# Nanobody design against a DUF4258 domain protein

## Target and site

The target is a DUF4258 domain-containing protein from Pseudomonadota. The site spans a face of its β-strands and the adjoining loops, and the binder is a nanobody of 113 residues.

Target sequence: MNITHHGELRQQQRGIPSAIVDLVLTYGSRVYDNQGGVTKYLDRRSRKAIERDKGREFVKRYSNQMNVYVVQSAIDGRVITCGHRHTRINRH

Starting binder: QVQLQESGGGLVQPGGSLRLSCAASGTNLRINLVGWYRQAPGKERELVASINPLDETEYAESVEGRFTISRDNVKNTLYLQMNSLKPEDTAMYYCRDDTRDSWGQGTQVTVSS

Predicted complex (target, then binder):
């Protein structure tokens, strides 16, 4: 199987809609690595803010897709990668 | 250029322990999804353990409770502590930086009486 570097990054990011990446970038809490990167993720505070702005039904509908992280360059703001968090399975 | 160099493999008796190390250069393990994979002869390479930029970990069911993945951000080094080793843990172990899609060359772990 021949996969380009870009194609392999897309496989790692499979299942994460760009809209969810945008939510993480807008509402996410931050962890800095002190080496030019910042990791963002949605926590309870983030989800409350999303609920305030977009409504409870929005958060309910997409809650299974919100357990993600986004790594962003602190230098130029580009998204380096994103992935799924390992901490729990959300149920409706 | 990303380089990943594994070490710490060897021959060990059942019930024993080993600590694998993966020294990285050309990449920042702190911000990447990184992990250990293993491949026994004639089998597919399988995930053993991973750690993400939030320090959240995932383990293969067969090693959970016995293996521990960790990362030293100062040394830019990934570790796998393997306790209570079993013959079925015998394999070539590879360090992988999933974010950079880079692999080490592997270190052999052999668990035998």

Numbering is sequential along each chain, with no antibody numbering scheme. All structures and binding changes here come from computation on predicted interfaces, and none is measured.

In the starting complex, the binder's CDR2 loop lies over target Thr39, Tyr41, Tyr69 and Val71 and reaches Arg85 and His86. CDR1 meets target Asp33 and Val71, and CDR3 touches target Thr81. Every change is made in the binder and compared with the baseline, the best design up to that point.

## CDR2 and CDR3

L54M, when placed in the starting design, leaves predicted binding about where it was. Binder Leu54 rests against target Thr39, Tyr41 and Arg85. Methionine, also hydrophobic but more flexible, keeps the first two and trades Arg85 for Tyr69, while a shift in pose takes binder Ile31 off target Asp33. The gains and losses appear to cancel, and leucine stays.

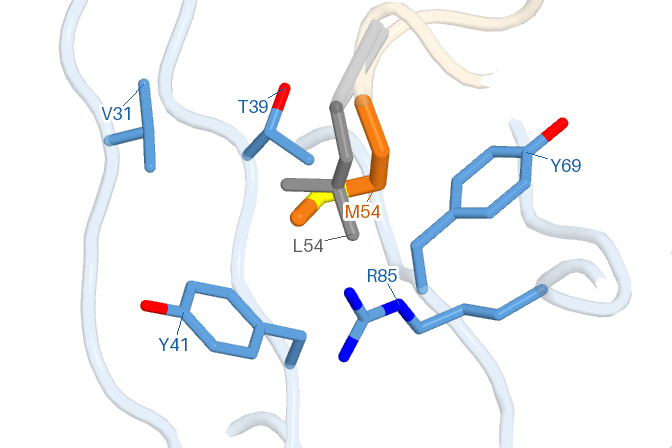
L54M near target Thr39, Tyr41, Tyr69 and Arg85, with the old side chain in gray, the new one in orange and target residues in blue. Here and below, any dashes link polar atoms that lie close in one sampled model; the text goes by what most predictions agree on, which may be fewer bonds.

With D98N, predicted affinity decreases. Binder Asp98 in CDR3 has no consistent contact with the target, yet replacing its carboxylate with a neutral amide leaves the complex without a reliable placement. The contacts do not explain this, and the change is dropped.

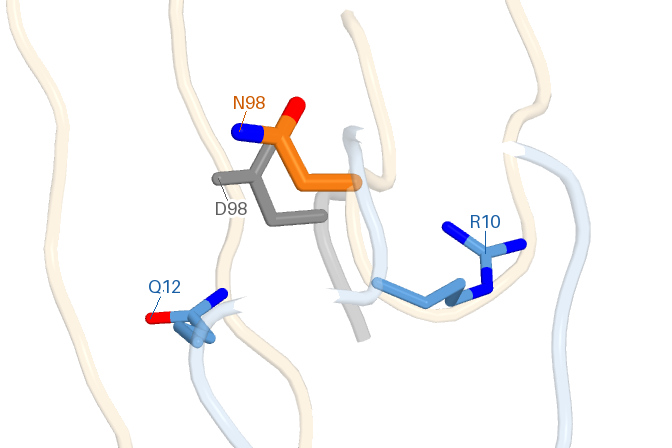
D98N with target Arg10 and Gln12.

Relative to the baseline, P53D is predicted to bind worse. Binder Pro53 sits on target Thr39, Tyr69 and Val71, and with aspartate the binding mode becomes uncertain. A charge is likely costly to bury on this largely nonpolar patch, and the loop also loses proline's rigidity. Proline is retained.

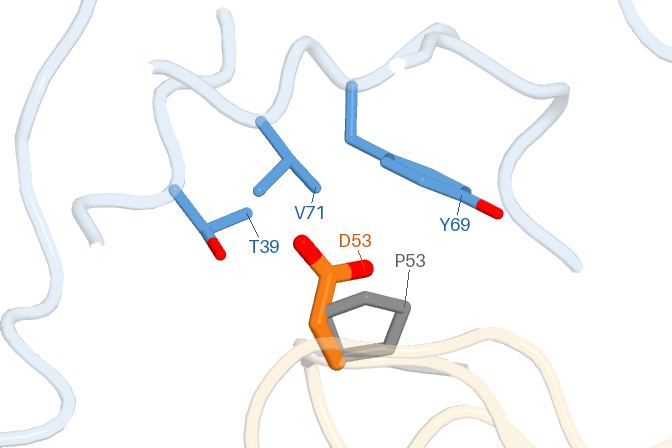
P53D laid onto the earlier design's pose, with target Thr39, Tyr69 and Val71.

If E56T is made, predicted binding goes down. Binder Glu56 lies along target Arg85 and His86, forming a salt bridge with the former and a hydrogen bond to the backbone of the latter. The variant has no well-defined pose, plausibly because threonine has neither the charge nor the reach for these interactions. It is not kept.

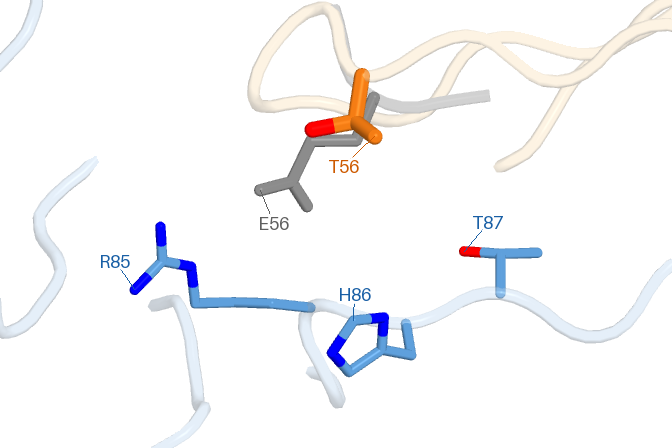
E56T with target Arg85, His86 and Thr87.

Following E58S, the binder is predicted to bind more strongly. Binder Glu58 lies against target His86, whereas the smaller serine only grazes target Ile89. The pose shifts, and binder Ile31 leaves target Asp33. No strong new contact accounts for the gain, although removing a long, charged side chain may let the binder settle more comfortably against this loop. E58S enters the baseline.

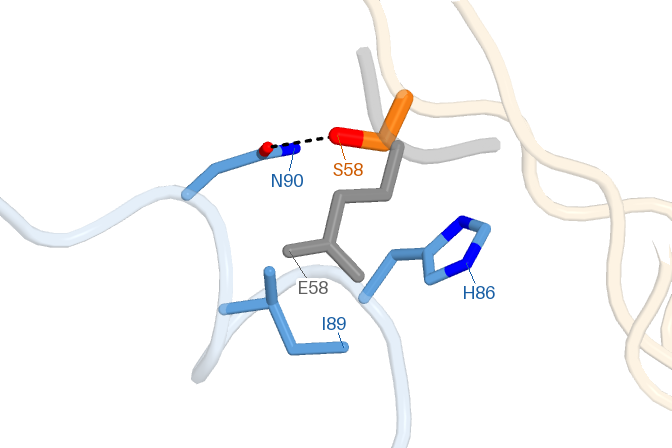
E58S with target His86, Ile89 and Asn90.

E56M, placed in this baseline, shifts predicted binding unfavorably. Methionine is about as long as glutamate but cannot form its salt bridge with target Arg85, and no dependable pose emerges. Length alone seems insufficient here, so binder Glu56 remains.

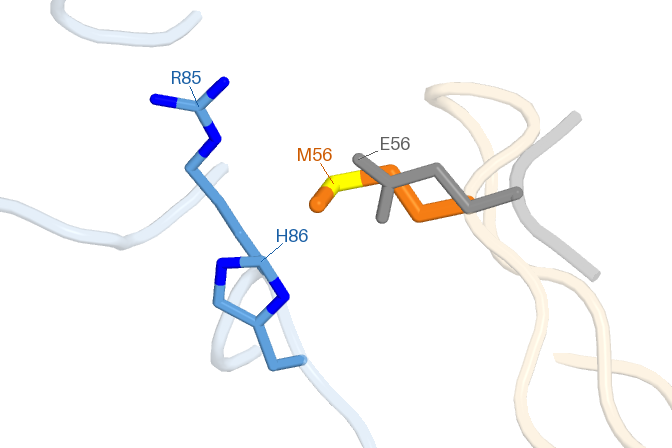
E56M with target Arg85 and His86.

## CDR2 and the neighboring CDR1

With N28S + I51P + P53V, affinity is expected to fall sharply. In the baseline, binder Asn28 brushes target Gln35, binder Ile51 makes no regular target contact, and binder Pro53 covers target Tyr69 and Val71. The variant cannot be placed reliably. Adding one proline and removing another could reshape CDR2, but the effects cannot be separated, and all three changes are discarded.

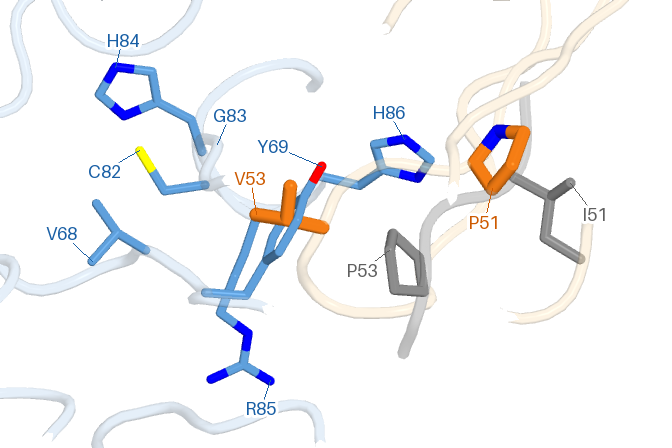
P53V and I51P laid onto the earlier design's pose, with target Val68, Tyr69 and Cys82 through His86.

Compared with the baseline, L54P is predicted to bind far worse. Binder Leu54 now spans target Thr39, Tyr41, Tyr69 and Arg85, and proline leaves the pose unresolved. Since methionine was tolerated, the likely problem is proline's short reach or its constraint on the backbone. Leucine is kept.

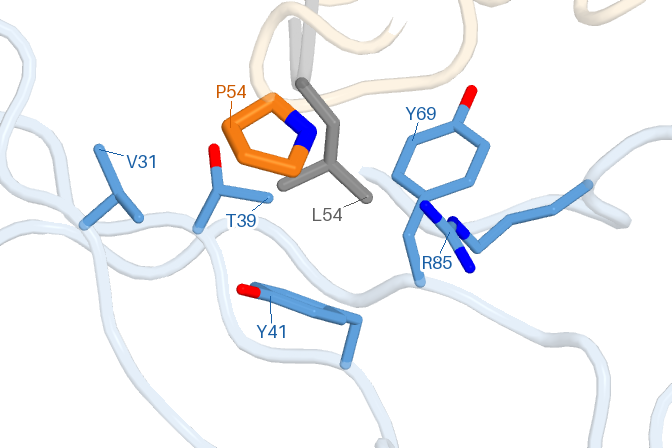
L54P with target Val31, Thr39, Tyr41, Tyr69 and Arg85.

If R30F + N52D + E56D is introduced, predicted binding drops steeply. Binder Arg30 lies against target Asp33, binder Asn52 against target Tyr69, and binder Glu56 pairs with target Arg85. The variant has no trustworthy pose. It removes a positive charge beside an aspartate, adds a negative one beside an aromatic ring and shortens the salt-bridging side chain. Any of these could contribute, and none is carried forward.

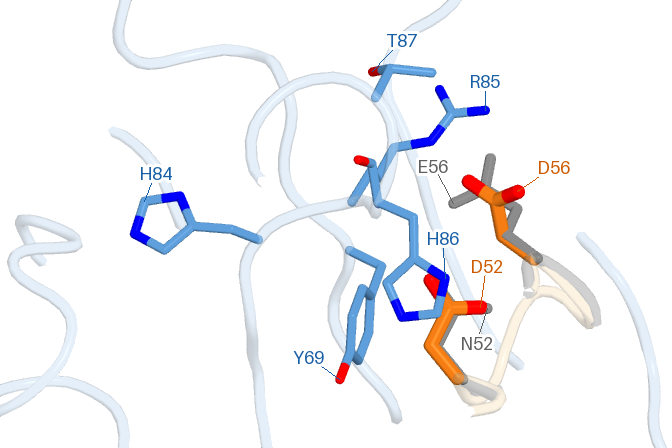
N52D and E56D laid onto the earlier design's pose, with target Tyr69, His84, Arg85, His86 and Thr87.

Following N52F, the binder is predicted to bind much more weakly. Binder Asn52 fits against target Tyr69. Phenylalanine could in principle stack with a tyrosine, but no settled binding mode results, suggesting too little room for the ring or a need for the amide. The baseline is unchanged.

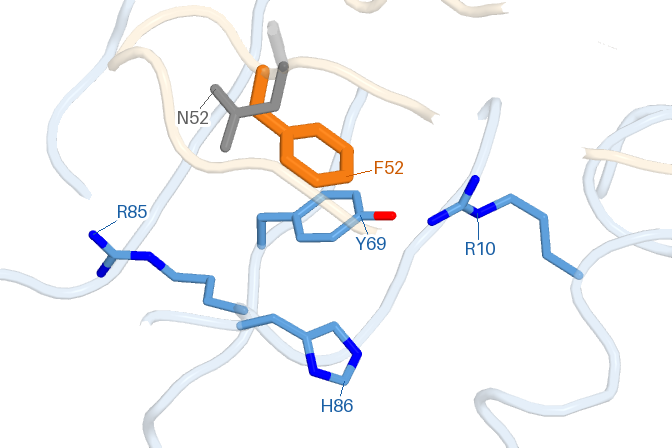
N52F with target Arg10, Tyr69, Arg85 and His86.

N52K, placed in the same baseline, shifts predicted binding very unfavorably. The asparagine contact with target Tyr69 again gives way to an uncertain pose. Lysine and phenylalanine differ in chemistry but are both larger than asparagine, so this position probably suits a compact side chain. Binder Asn52 stays.

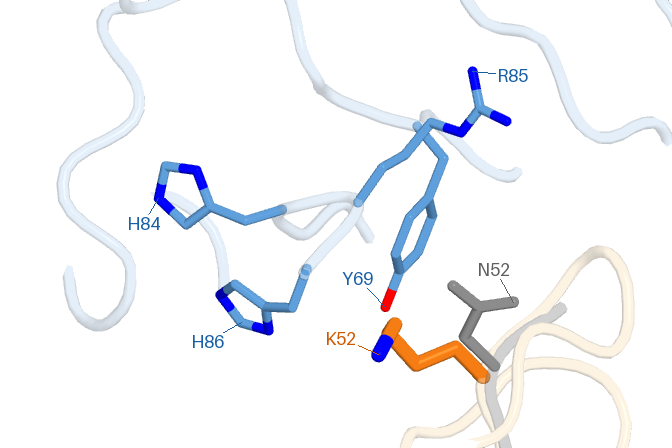
N52K with target Tyr69, His84, Arg85 and His86.

## CDR1, CDR2 and the target loops around the strands

With I31W, predicted affinity increases greatly. Binder Ile31 contacts target Val71 and Ile80. Tryptophan keeps both, extends to target Gln35 and Gly37, and forms a hydrogen bond with target Asp33. The pose shifts, and binder Asn28 gains a hydrogen bond to target Gln35. The indole seems well suited to this spot, offering a broad nonpolar face to the aliphatic residues and glycine, and an NH donor at the acidic edge. I31W joins E58S in the baseline.

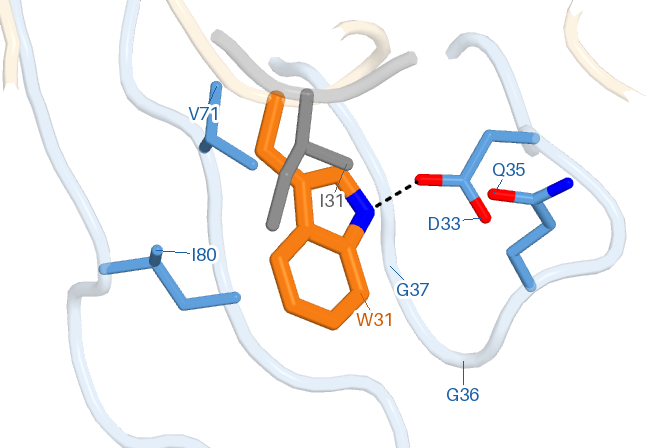
I31W with target Asp33, Gln35, Gly36, Gly37, Val71 and Ile80.

Relative to this baseline, E56D is expected to bind worse. Aspartate preserves the salt bridge and packing with target Arg85 but loses glutamate's contact with target His86. Taken with the threonine and methionine variants, this suggests that binder position 56 needs both charge and length. Glutamate is retained.

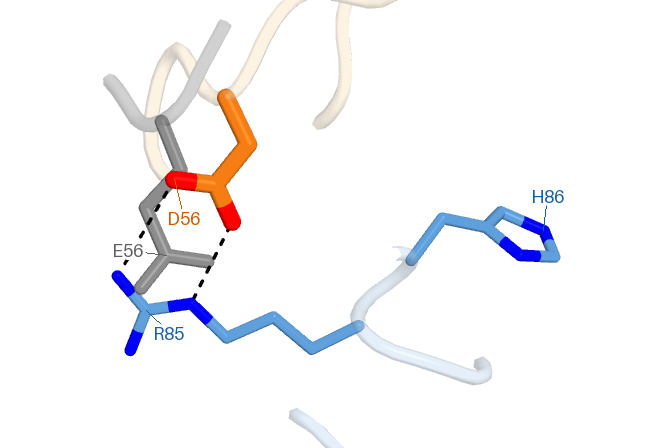
E56D with target Arg85 and His86.

If L33N is made, predicted binding goes down. Binder Leu33 only skims target Tyr69, while asparagine packs against it and forms a hydrogen bond to the backbone of target His84. However, the pose shifts: binder Asn52 and Leu54 lose Tyr69, and binder Glu56 no longer packs along target Arg85. The local gain appears to cost more in CDR2 than it returns, and the change is dropped.

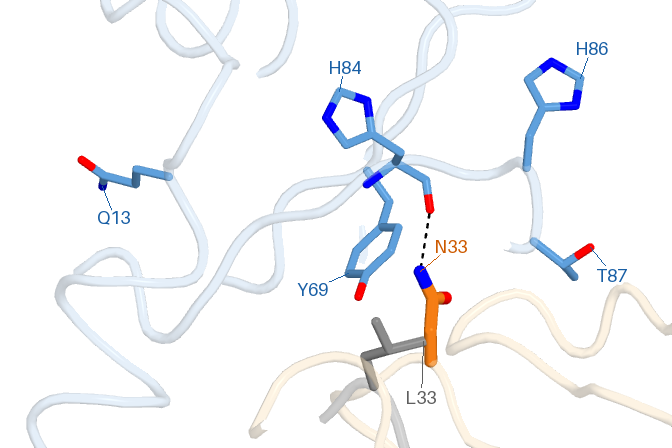
L33N with target Gln13, Tyr69, His84, His86 and Thr87.

Following N28I + N32Q + L33Y, the binder is predicted to bind more strongly. Binder Ile28 gives up the asparagine's hydrogen bond to target Gln35 and only brushes it, and binder position 32 has no consistent contact before or after. Binder Tyr33 exchanges leucine's glancing contact with target Tyr69 for packing against Gln12, in a target helix. Binder Trp31 also gains target Gly36, and binder Pro53 gains target Thr39. The tyrosine is a plausible contributor, but this variant does not isolate it. All three changes enter the baseline.

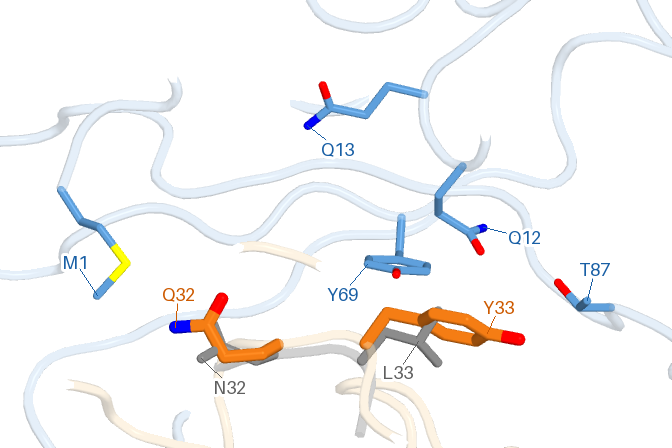
L33Y and N32Q with target Met1, Gln12, Gln13, Tyr69 and Thr87.

Y33H + S58G + Y59W, placed in that baseline, shifts predicted binding very unfavorably. Binder His33 keeps target Gln12 and adds a hydrogen bond to target His86. Binder Ser58 in the baseline bonds to the backbone of target Thr87 and packs against Ile89, whereas glycine loses both and merely grazes His86. Binder position 59 trades a faint contact with target Ile89 for one with His92. As the pose shifts, binder Glu56 gains target His86, but framework Leu47 of the binder loses target Ile89. A looser hold on this loop may explain the decline, though no single change can be blamed. The set is discarded.

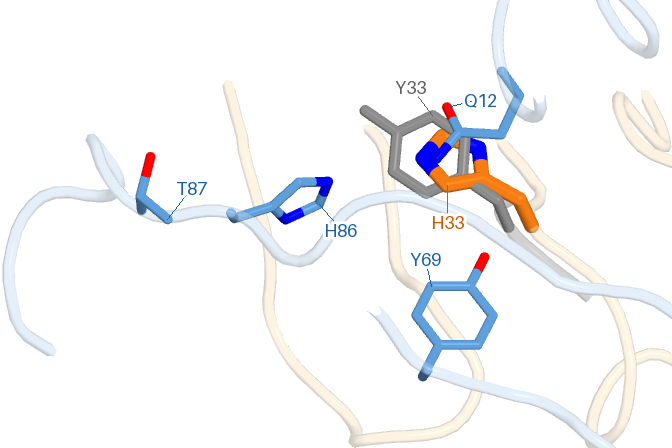
Y33H with target Gln12, Tyr69, His86 and Thr87.

With Y33N, affinity is expected to decrease. Binder Tyr33 reaches target Gln12, while the shorter asparagine makes only marginal contact with target Tyr69 and His86. The pose moves, and binder Glu56 gains target His86. Meanwhile binder Trp31 loses target Gly36, binder Leu47 loses target Ile89, and binder Ser58 loses its hydrogen bond to target Thr87. Asparagine has now fared worse than both leucine and tyrosine here, suggesting that a larger side chain helps hold the binder's orientation. Tyrosine stays.

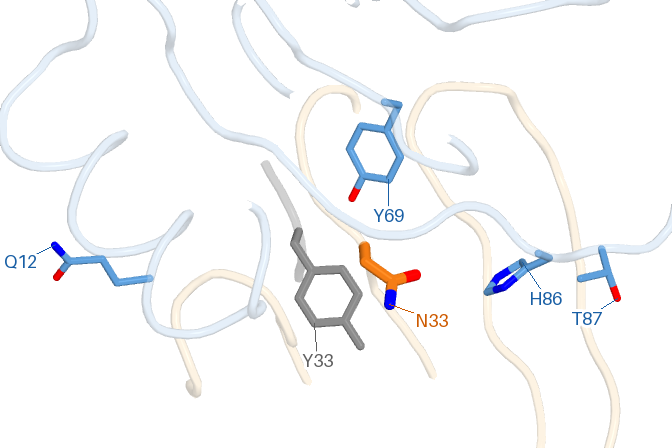
Y33N with target Gln12, Tyr69, His86 and Thr87.

Relative to the baseline, P53T is predicted to bind far worse. Threonine keeps proline's contacts with target Tyr69 and Val71 and replaces its packing on target Thr39 with a hydrogen bond. So modest a difference does not explain so large a drop. As with aspartate, the binder may miss the proline ring's nonpolar surface or its hold on the CDR2 backbone. Proline remains.

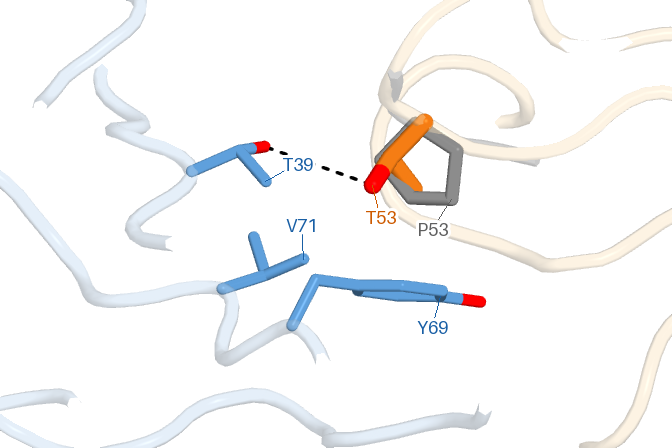
P53T with target Thr39, Tyr69 and Val71.

## The whole interface

The best design overall carries N28I + I31W + N32Q + L33Y + E58S. It is predicted to bind far better than the starting design, and its interface is modelled with confidence.

Final binder: QVQLQESGGGLVQPGGSLRLSCAASGTILRWQYVGWYRQAPGKERELVASINPLDETSYAESVEGRFTISRDNVKNTLYLQMNSLKPEDTAMYYCRDDTRDSWGQGTQVTVSS

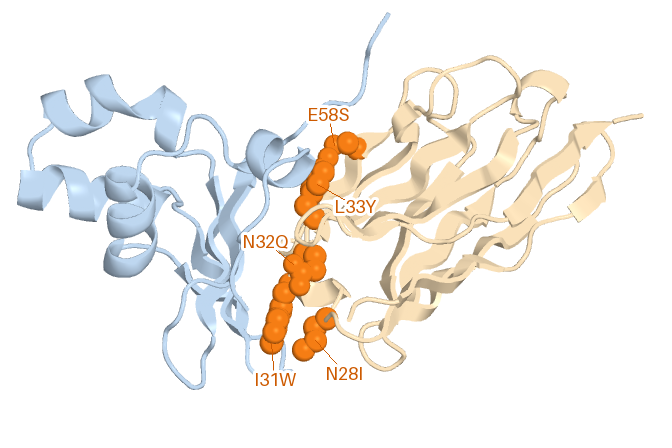
The whole final complex, with the target in pale blue, the binder in pale orange and side chains that differ from the start as orange spheres.

## What the target wants from a binder

In CDR1, the predictions favor a large aromatic with a hydrogen-bond donor at binder position 31, where tryptophan covers target Gly36, Gly37, Val71 and Ile80 and bonds to Asp33. Binder Arg30 also lies against that aspartate, and the backbone of binder Asn73 bonds to target Gln35. At binder position 33, tyrosine reaching target Gln12 is preferred to asparagine. The separate value of binder Ile28 and Gln32 is unknown.

In CDR2, they favor a compact asparagine at position 52 against target Tyr69, proline at 53 over target Thr39, Tyr69 and Val71, and leucine or methionine at 54 reaching target Tyr41. Position 56 calls for glutamate, with the charge to pair with target Arg85 and the length to reach His86. Serine is preferred to glutamate at 58, where it bonds to the backbone of target Thr87 and shares target Ile89 with binder Leu47.

The predictions disfavor larger side chains at binder position 52, polar replacements for Pro53, proline at 54, a shorter or uncharged residue at 56, and asparagine in place of Asp98. They also give little reward for a new hydrogen bond that comes at the expense of established packing.